Q: The target is the CXXX repeat peptide modification system protein from Eubacteriales: MMNHIKVGKVTVAEKNFMLPIYNRRASLEELILTVSEKVHPDLYGKINNDLASTRIEYDNWWQKMQQKYSWKVNQNGYWIMDFNTCEVMLNEECEQANV

The starting antibody Fv, with heavy (HC) and light (LC) chains each numbered sequentially, is: VH: EVQLQQSGAELVRAGSSVKMSCKASGYFFTRAEMNWVKQRPGQGLEWIGYITPEKGLAKYNEKFKGKTTLTVDKSSSTAYMQLRSLTSEDSAVYFCARPRRGPGSSGLAYWGQGTTLTVSS VL: DISMTQGTSSLSARLGDRVTISCRASQDISSYVNWYQQKPDGTVSLLIYYASNLASGVPSRFSGSGSGTDYSLTISTLEQEDIATYFCQQSYGVPRTFGGGTKLEIK

Computed backbone of the complex, before any changes:
Amino acid sequence: MMNHIKVGKVTVAEKNFMLPIYNRRASLEELILTVSEKVHPDLYGKINNDLASTRIEYDNWWQKMQQKYSWKVNQNGYWIMDFNTCEVMLNEECEQANV
Amino acid sequence: EVQLQQSGAELVRAGSSVKMSCKASGYFFTRAEMNWVKQRPGQGLEWIGYITPEKGLAKYNEKFKGKTTLTVDKSSSTAYMQLRSLTSEDSAVYFCARPRRGPGSSGLAYWGQGTTLTVSS
Amino acid sequence: DISMTQGTSSLSARLGDRVTISCRASQDISSYVNWYQQKPDGTVSLLIYYASNLASGVPSRFSGSGSGTDYSLTISTLEQEDIATYFCQQSYGVPRTFGGGTKLEIK
């Protein structure tokens, strides 16, 4: 269903910049699922705000990479990075999404 | 082709609630957040918030937090916005919009046709 | 909140003119600005993302520029179909905010 197509690489320094942002976003996404907004509204709000800000940093890094490397953009795909190799792949979702 | 089809115009009384819909097609519904934007007659655009369909997590512009509730139904690829305690200030056109896919997905590339809400006293 | 100010709410120009619409952010937004066109029928479309990237299907007479707090949208040769209201929008922070809009008319 998914096709992985290598589109390029980033530098180690670029990967090192993104890695903590990626990890923070993943951690906040897991954390927010464990907190009830009704029971802990202030804590939930802080997590949700931090997640929103971290998602912006995540998207901004990808915008900078697209501008630098001019990788082809696919309407129905998304890019992922292998943090060990610094390789960037385009994931194309299945043919059912090609409508 | 990505399409966002919004529900029809609503005429409702002040003090009531309304729920409008945005049906998405042409992409995996869970792969992009759904944004909502308000436009009062003759006015500019105002961002209400977004919802991430995979987990149902919403982020609101603080101005609209208590006025609005964003939800999704993943099985029908439909996003919903409920407005409560309606006043004349809520009379507006409401758009759903989806960002670009790929890096820099902050630009809203796909827009629904808008749902006109008229609140009567 | 980051405010976006479009210095002109209404602008008249002739067909074929070069038109520039400005937008200023209340803080540095590092080129995280998008531009939208709203046609008279209410249809909204994305023109420019990340300050200077042309969205898919948008005519090459449109361009975006700027940095820091100051950004602009330029139409190199105004055409009849460009009659619309133009909005800038920052995507640097939450909440995302729009400028007040610039209505473009033919004189």

A: All structures and outcomes here are computed predictions, not experimental measurements.

Q: The first step is LC Y50->G, removing a ring that rests against target Q63 and Q67. What happens?

A: Predicted affinity hardly moves, so the starting design remains the parent. Glycine only grazes Q63, suggesting that the ring's contacts are dispensable here.

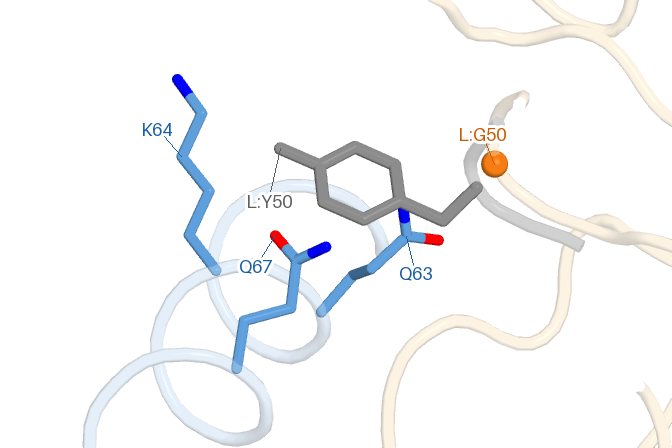
LC Y50->G, with the old side chain gray, the new residue orange, and target Q63, K64 and Q67 blue. These views use one predicted model apiece and draw its polar contacts as dashes; some don't hold up in repeat predictions, and the text doesn't count them.

Q: What about HC P103->E/LC S91->W? The proline nestles against target W62, Q66 and W79, while the serine brushes I56.

A: Predicted binding is far weaker, and no reliable pose emerges. A charge beside tryptophans or the added bulk could be responsible, but the two aren't separated.

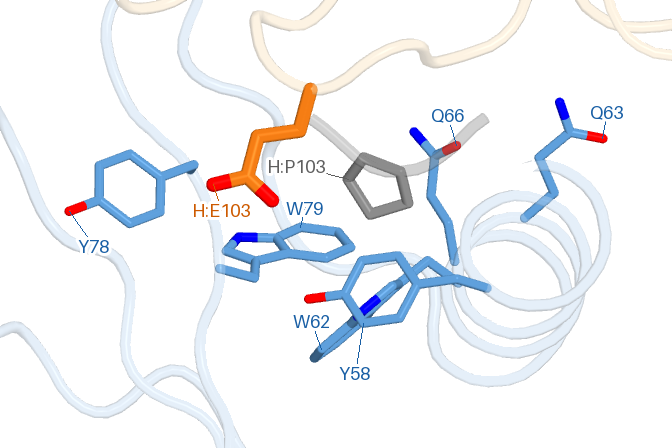
HC P103->E, overlaid on the parent's pose, near target W62, Q66 and W79.

Q: LC Y32->P/LC Y50->S replaces two tyrosines. The first hydrogen-bonds to target N60's backbone and contacts Q63; the second meets Q63 and Q67.

A: Predicted affinity falls, and the complex becomes uncertain. Since LC 50 tolerates glycine, proline at LC 32 is a plausible cause, though either mutation could contribute.

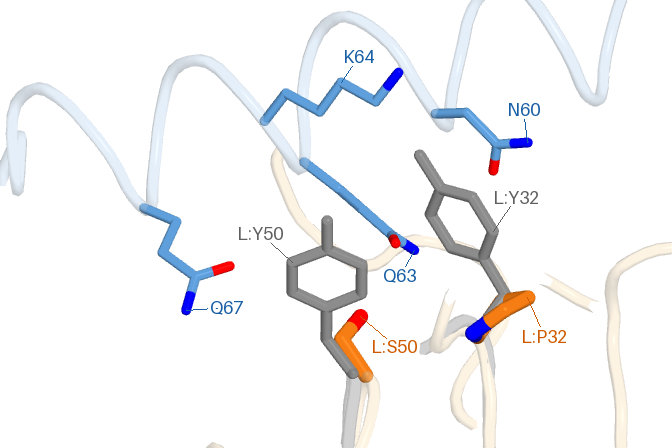
LC Y32->P/LC Y50->S, overlaid on the parent's pose, beside target N60, Q63 and Q67.

Q: And HC R101->K/LC Y50->D? The arginine touches target N76 and salt-bridges E93; the tyrosine lies along Q63 and Q67.

A: The pair is predicted to be very harmful. Lysine keeps the positive charge while aspartate adds a negative one, but without a trustworthy pose the cause stays open.

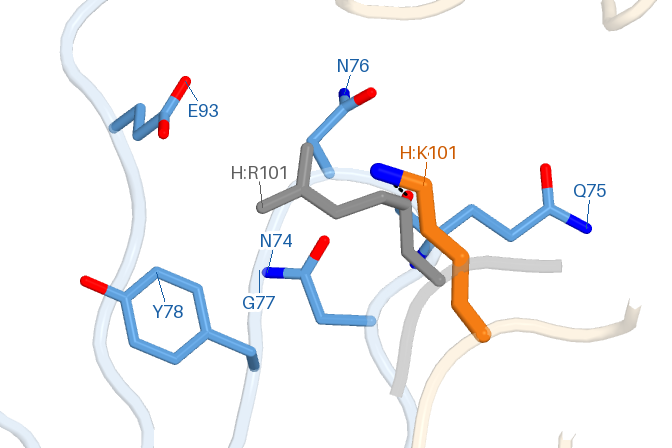
HC R101->K near target N76, Y78 and E93.

Q: HC R101->Y/LC G93->L replaces that same bridging arginine, plus a glycine grazing target I56. How does it fare?

A: Predicted binding is about the same. Tyrosine lies against target Q75 and N76, leucine just reaches I56, and HC R31 gains a hydrogen bond to target Y78. These contacts may offset the lost bridge, or it may matter little.

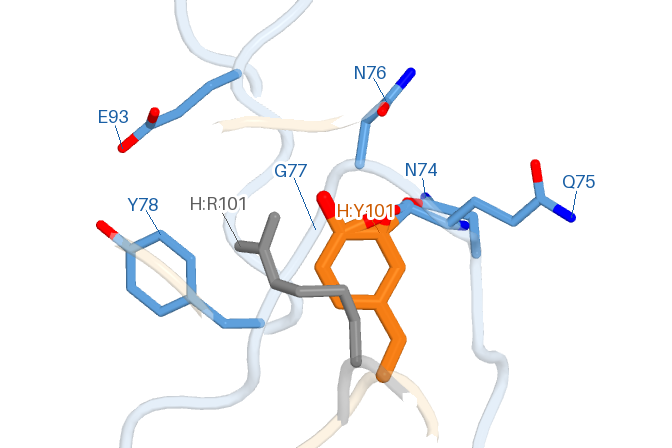
HC R101->Y beside target Q75, N76 and E93.

Q: LC Y50->F removes only the hydroxyl from the ring against target Q63 and Q67. Does that register?

A: It is expected to reduce affinity, and the pose is unreliable. A simple need for the hydroxyl doesn't fit, because glycine is tolerated; the contacts leave this unexplained.

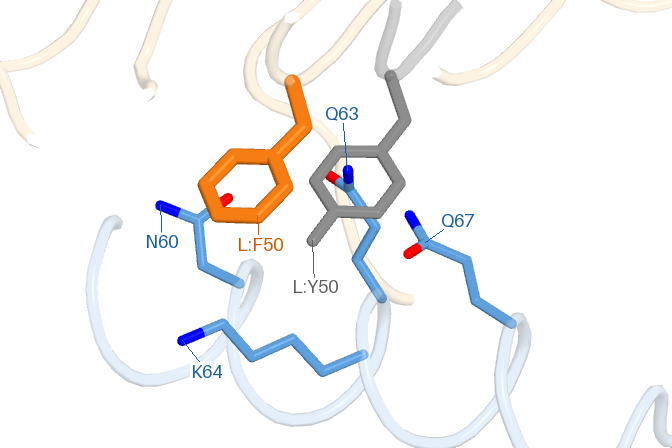
LC Y50->F with target Q63, K64 and Q67.

Q: Still on the starting design, what does HC T52->D/HC K55->L do? The threonine skims target R55, and the lysine leans on L33.

A: Predicted affinity rises, making this the new parent. Aspartate salt-bridges target R55, although it sits near the like-charged E29, and leucine rests against E29. The bridge plausibly outweighs the repulsion, but neither mutation is tested alone.

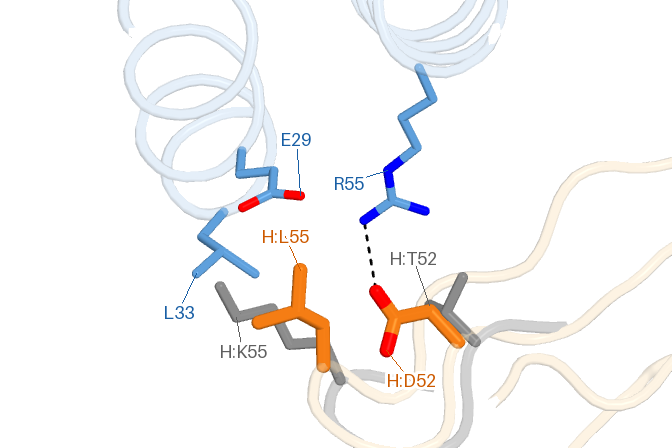
HC T52->D/HC K55->L among target E29, L33 and R55.

Q: Next is HC Y50->L/LC R96->M. This tyrosine lightly touches target A52 and R55; the arginine has no consistent target contact.

A: Predicted binding is much weaker, with no dependable pose. Such sparse contacts don't explain it, though either residue might support the binding loops.

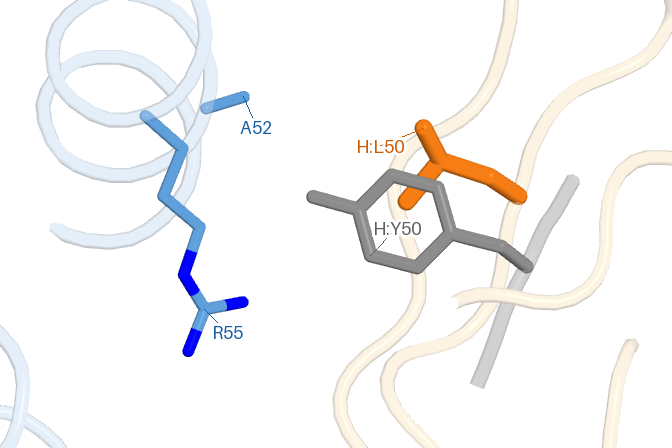
HC Y50->L beside target A52 and R55.

Q: What about LC Y32->F? In this parent, the tyrosine lies against target N60 and hydrogen-bonds to it.

A: It is expected to enhance affinity and is carried forward. Phenylalanine contacts target N60, Q63 and K64, while HC K65 loses a salt bridge to target E37. Broader ring packing seems to be worth more here than the hydrogen bond.

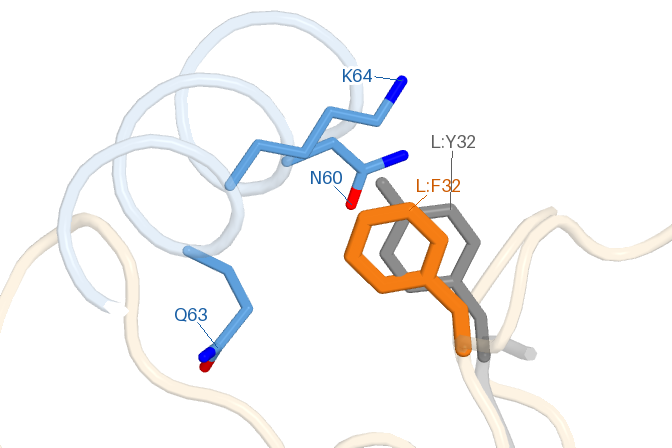
LC Y32->F with target N60, Q63 and K64.

Q: And HC R101->Q/HC Y110->S? The arginine now only brushes target N74 through G77 and W79; the tyrosine contacts and hydrogen-bonds to Q75.

A: Predicted affinity holds level, so the parent stays. Glutamine hydrogen-bonds to target Q75's backbone, while serine makes no lasting contact. One interaction may be replacing the other.

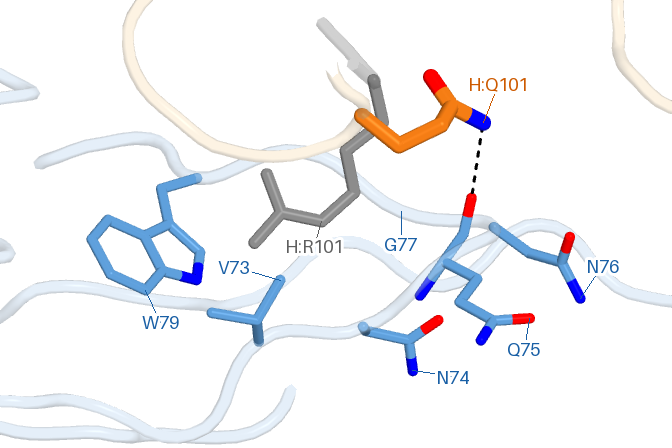
HC R101->Q near target Q75, N76 and W79.

Q: In LC Y92->Q/LC V94->I, the tyrosine grazes target I56 and N60, and the valine sits against I56. Any effect?

A: The pair is predicted to be harmless, but isn't kept. Both new residues repeat the old contacts, and isoleucine probably offers much the same hydrophobic surface as valine.

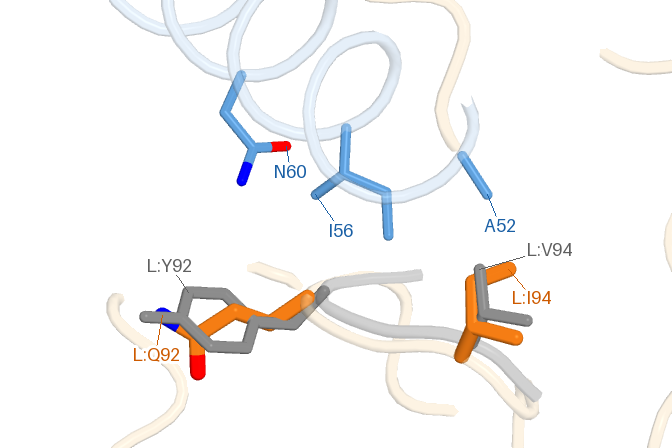
LC Y92->Q/LC V94->I beside target A52, I56 and N60.

Q: HC G56->D/HC G102->P replaces two glycines, neither in steady contact with the target. What follows?

A: Predicted binding is stronger, and both mutations join the parent. Proline settles against target W79, while aspartate finds no stable partner. Proline may supply hydrophobic contact and stiffen the loop, though aspartate's share is unknown.

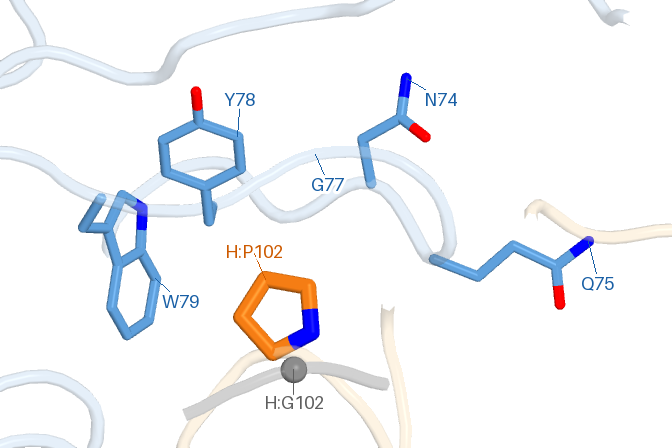
HC G102->P, with the earlier binder overlaid on the new pose, near target Y78 and W79.

Q: How about HC S106->P/LC Y92->S? The serine has no persistent target contact, and the tyrosine skims target I56 and N60.

A: Predicted affinity is essentially unchanged, and the parent stands. Proline gains no contact and the new serine brushes I56, so both positions look peripheral.

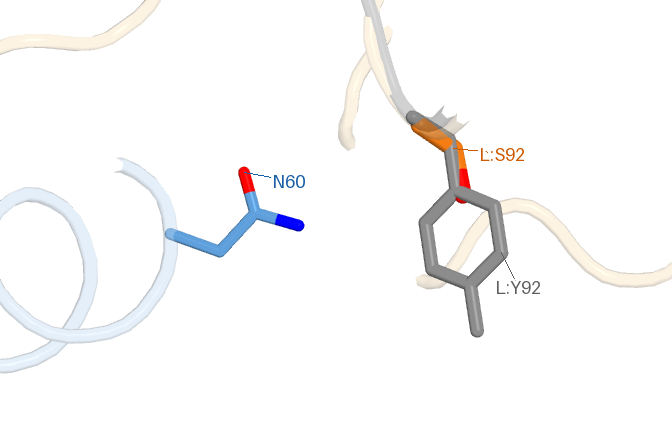
LC Y92->S near target N60.

Q: With LC Y50->Q/LC V94->M, the old tyrosine rests on target Q63 and Q67, and the valine on A52 and I56. The result?

A: Predicted affinity falls. Methionine keeps valine's partners, but glutamine only skims target Q63, K64 and Q67, and LC F32 loses its packing against Q63. Looser packing may contribute, though glycine's earlier tolerance at LC 50 leaves methionine a suspect too.

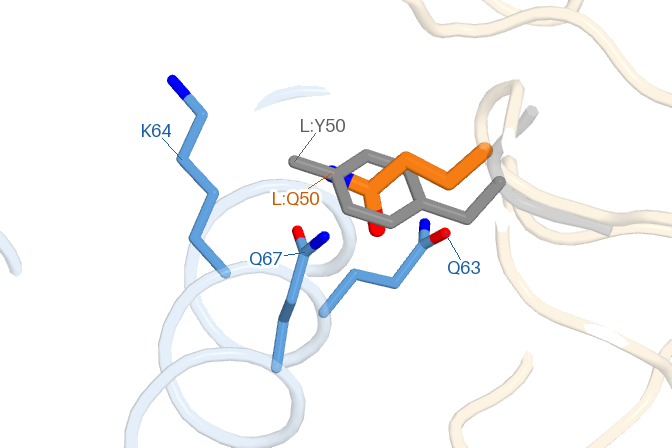
LC Y50->Q with target Q63, K64 and Q67.

Q: What of HC R101->A/LC S31->G? The arginine grazes target N74 and Q75; the serine has no regular target partner.

A: The pair is predicted to be neutral and isn't adopted. Alanine sits against Q75 and glycine stays out of contact, suggesting that HC 101 needs neither length nor charge.

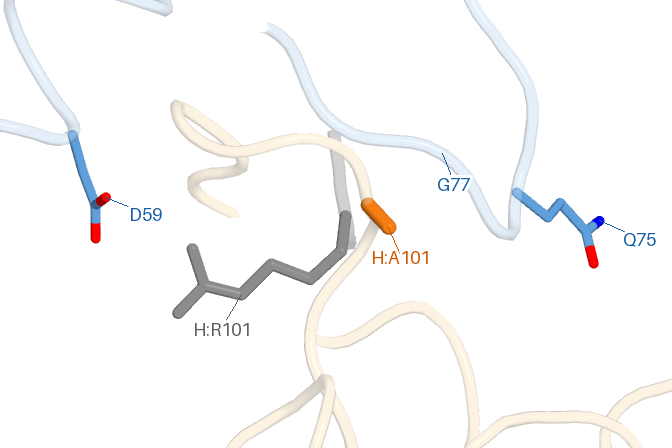
HC R101->A near target D59, Q75 and G77.

Q: And HC R31->E/LC Y92->R? The arginine lies against target E93 in a salt bridge, while the tyrosine brushes I56 and N60.

A: Predicted binding is weaker. Glutamate now faces E93's like charge, and the new arginine keeps the light contacts. Although HC E33 no longer sits near target D59's like charge, trading a bridge for repulsion probably dominates, since LC 92 tolerates other replacements.

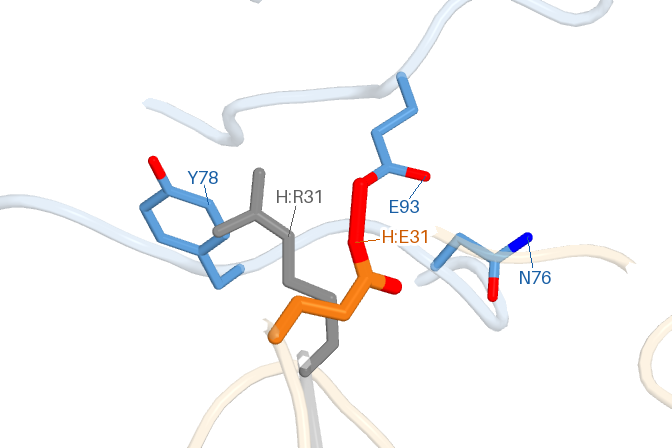
HC R31->E beside target N76, Y78 and E93.

Q: Which design comes out best?

A: The one carrying HC T52->D/HC K55->L/HC G56->D/HC G102->P/LC Y32->F. Its predicted binding is far stronger than the starting design's, with a confidently modelled interface: VH: EVQLQQSGAELVRAGSSVKMSCKASGYFFTRAEMNWVKQRPGQGLEWIGYIDPELDLAKYNEKFKGKTTLTVDKSSSTAYMQLRSLTSEDSAVYFCARPRRPPGSSGLAYWGQGTTLTVSS VL: DISMTQGTSSLSARLGDRVTISCRASQDISSFVNWYQQKPDGTVSLLIYYASNLASGVPSRFSGSGSGTDYSLTISTLEQEDIATYFCQQSYGVPRTFGGGTKLEIK

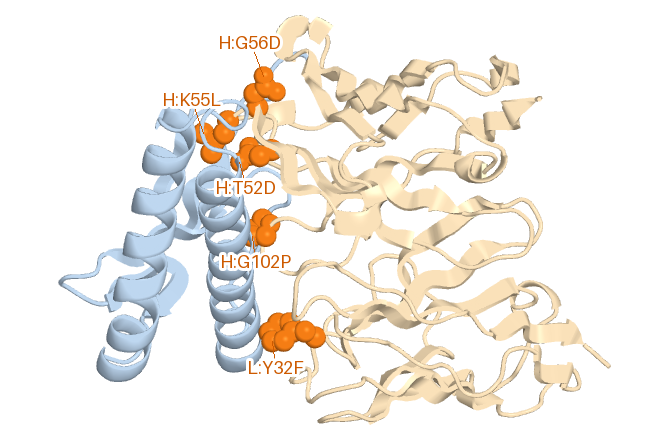
The whole final complex, with the target pale blue, the binder pale orange and the mutated side chains as orange spheres.

Q: What does this target want from a binder?

A: The predictions favor complementary charges: arginine at HC 31 for target E93, and aspartate at HC 52 for target R55, introduced alongside HC L55. They also favor nonpolar packing, with HC P102 against target W79, HC P103 against Q63, and LC F32 across N60, Q63 and K64. Of the gains, only LC F32's is isolated.

Valine or isoleucine suits LC 94, facing target I56. HC F28, HC L57, HC A58, HC K59 and LC N53 also make contacts but are never varied, whereas HC 101 and LC 92 accept several side chains.

The predictions disfavor phenylalanine at LC 50, where tyrosine is worth keeping. From paired mutations, they also caution against glutamate at HC 31 or HC 103, proline at LC 32, and replacing HC Y50 and LC R96 together.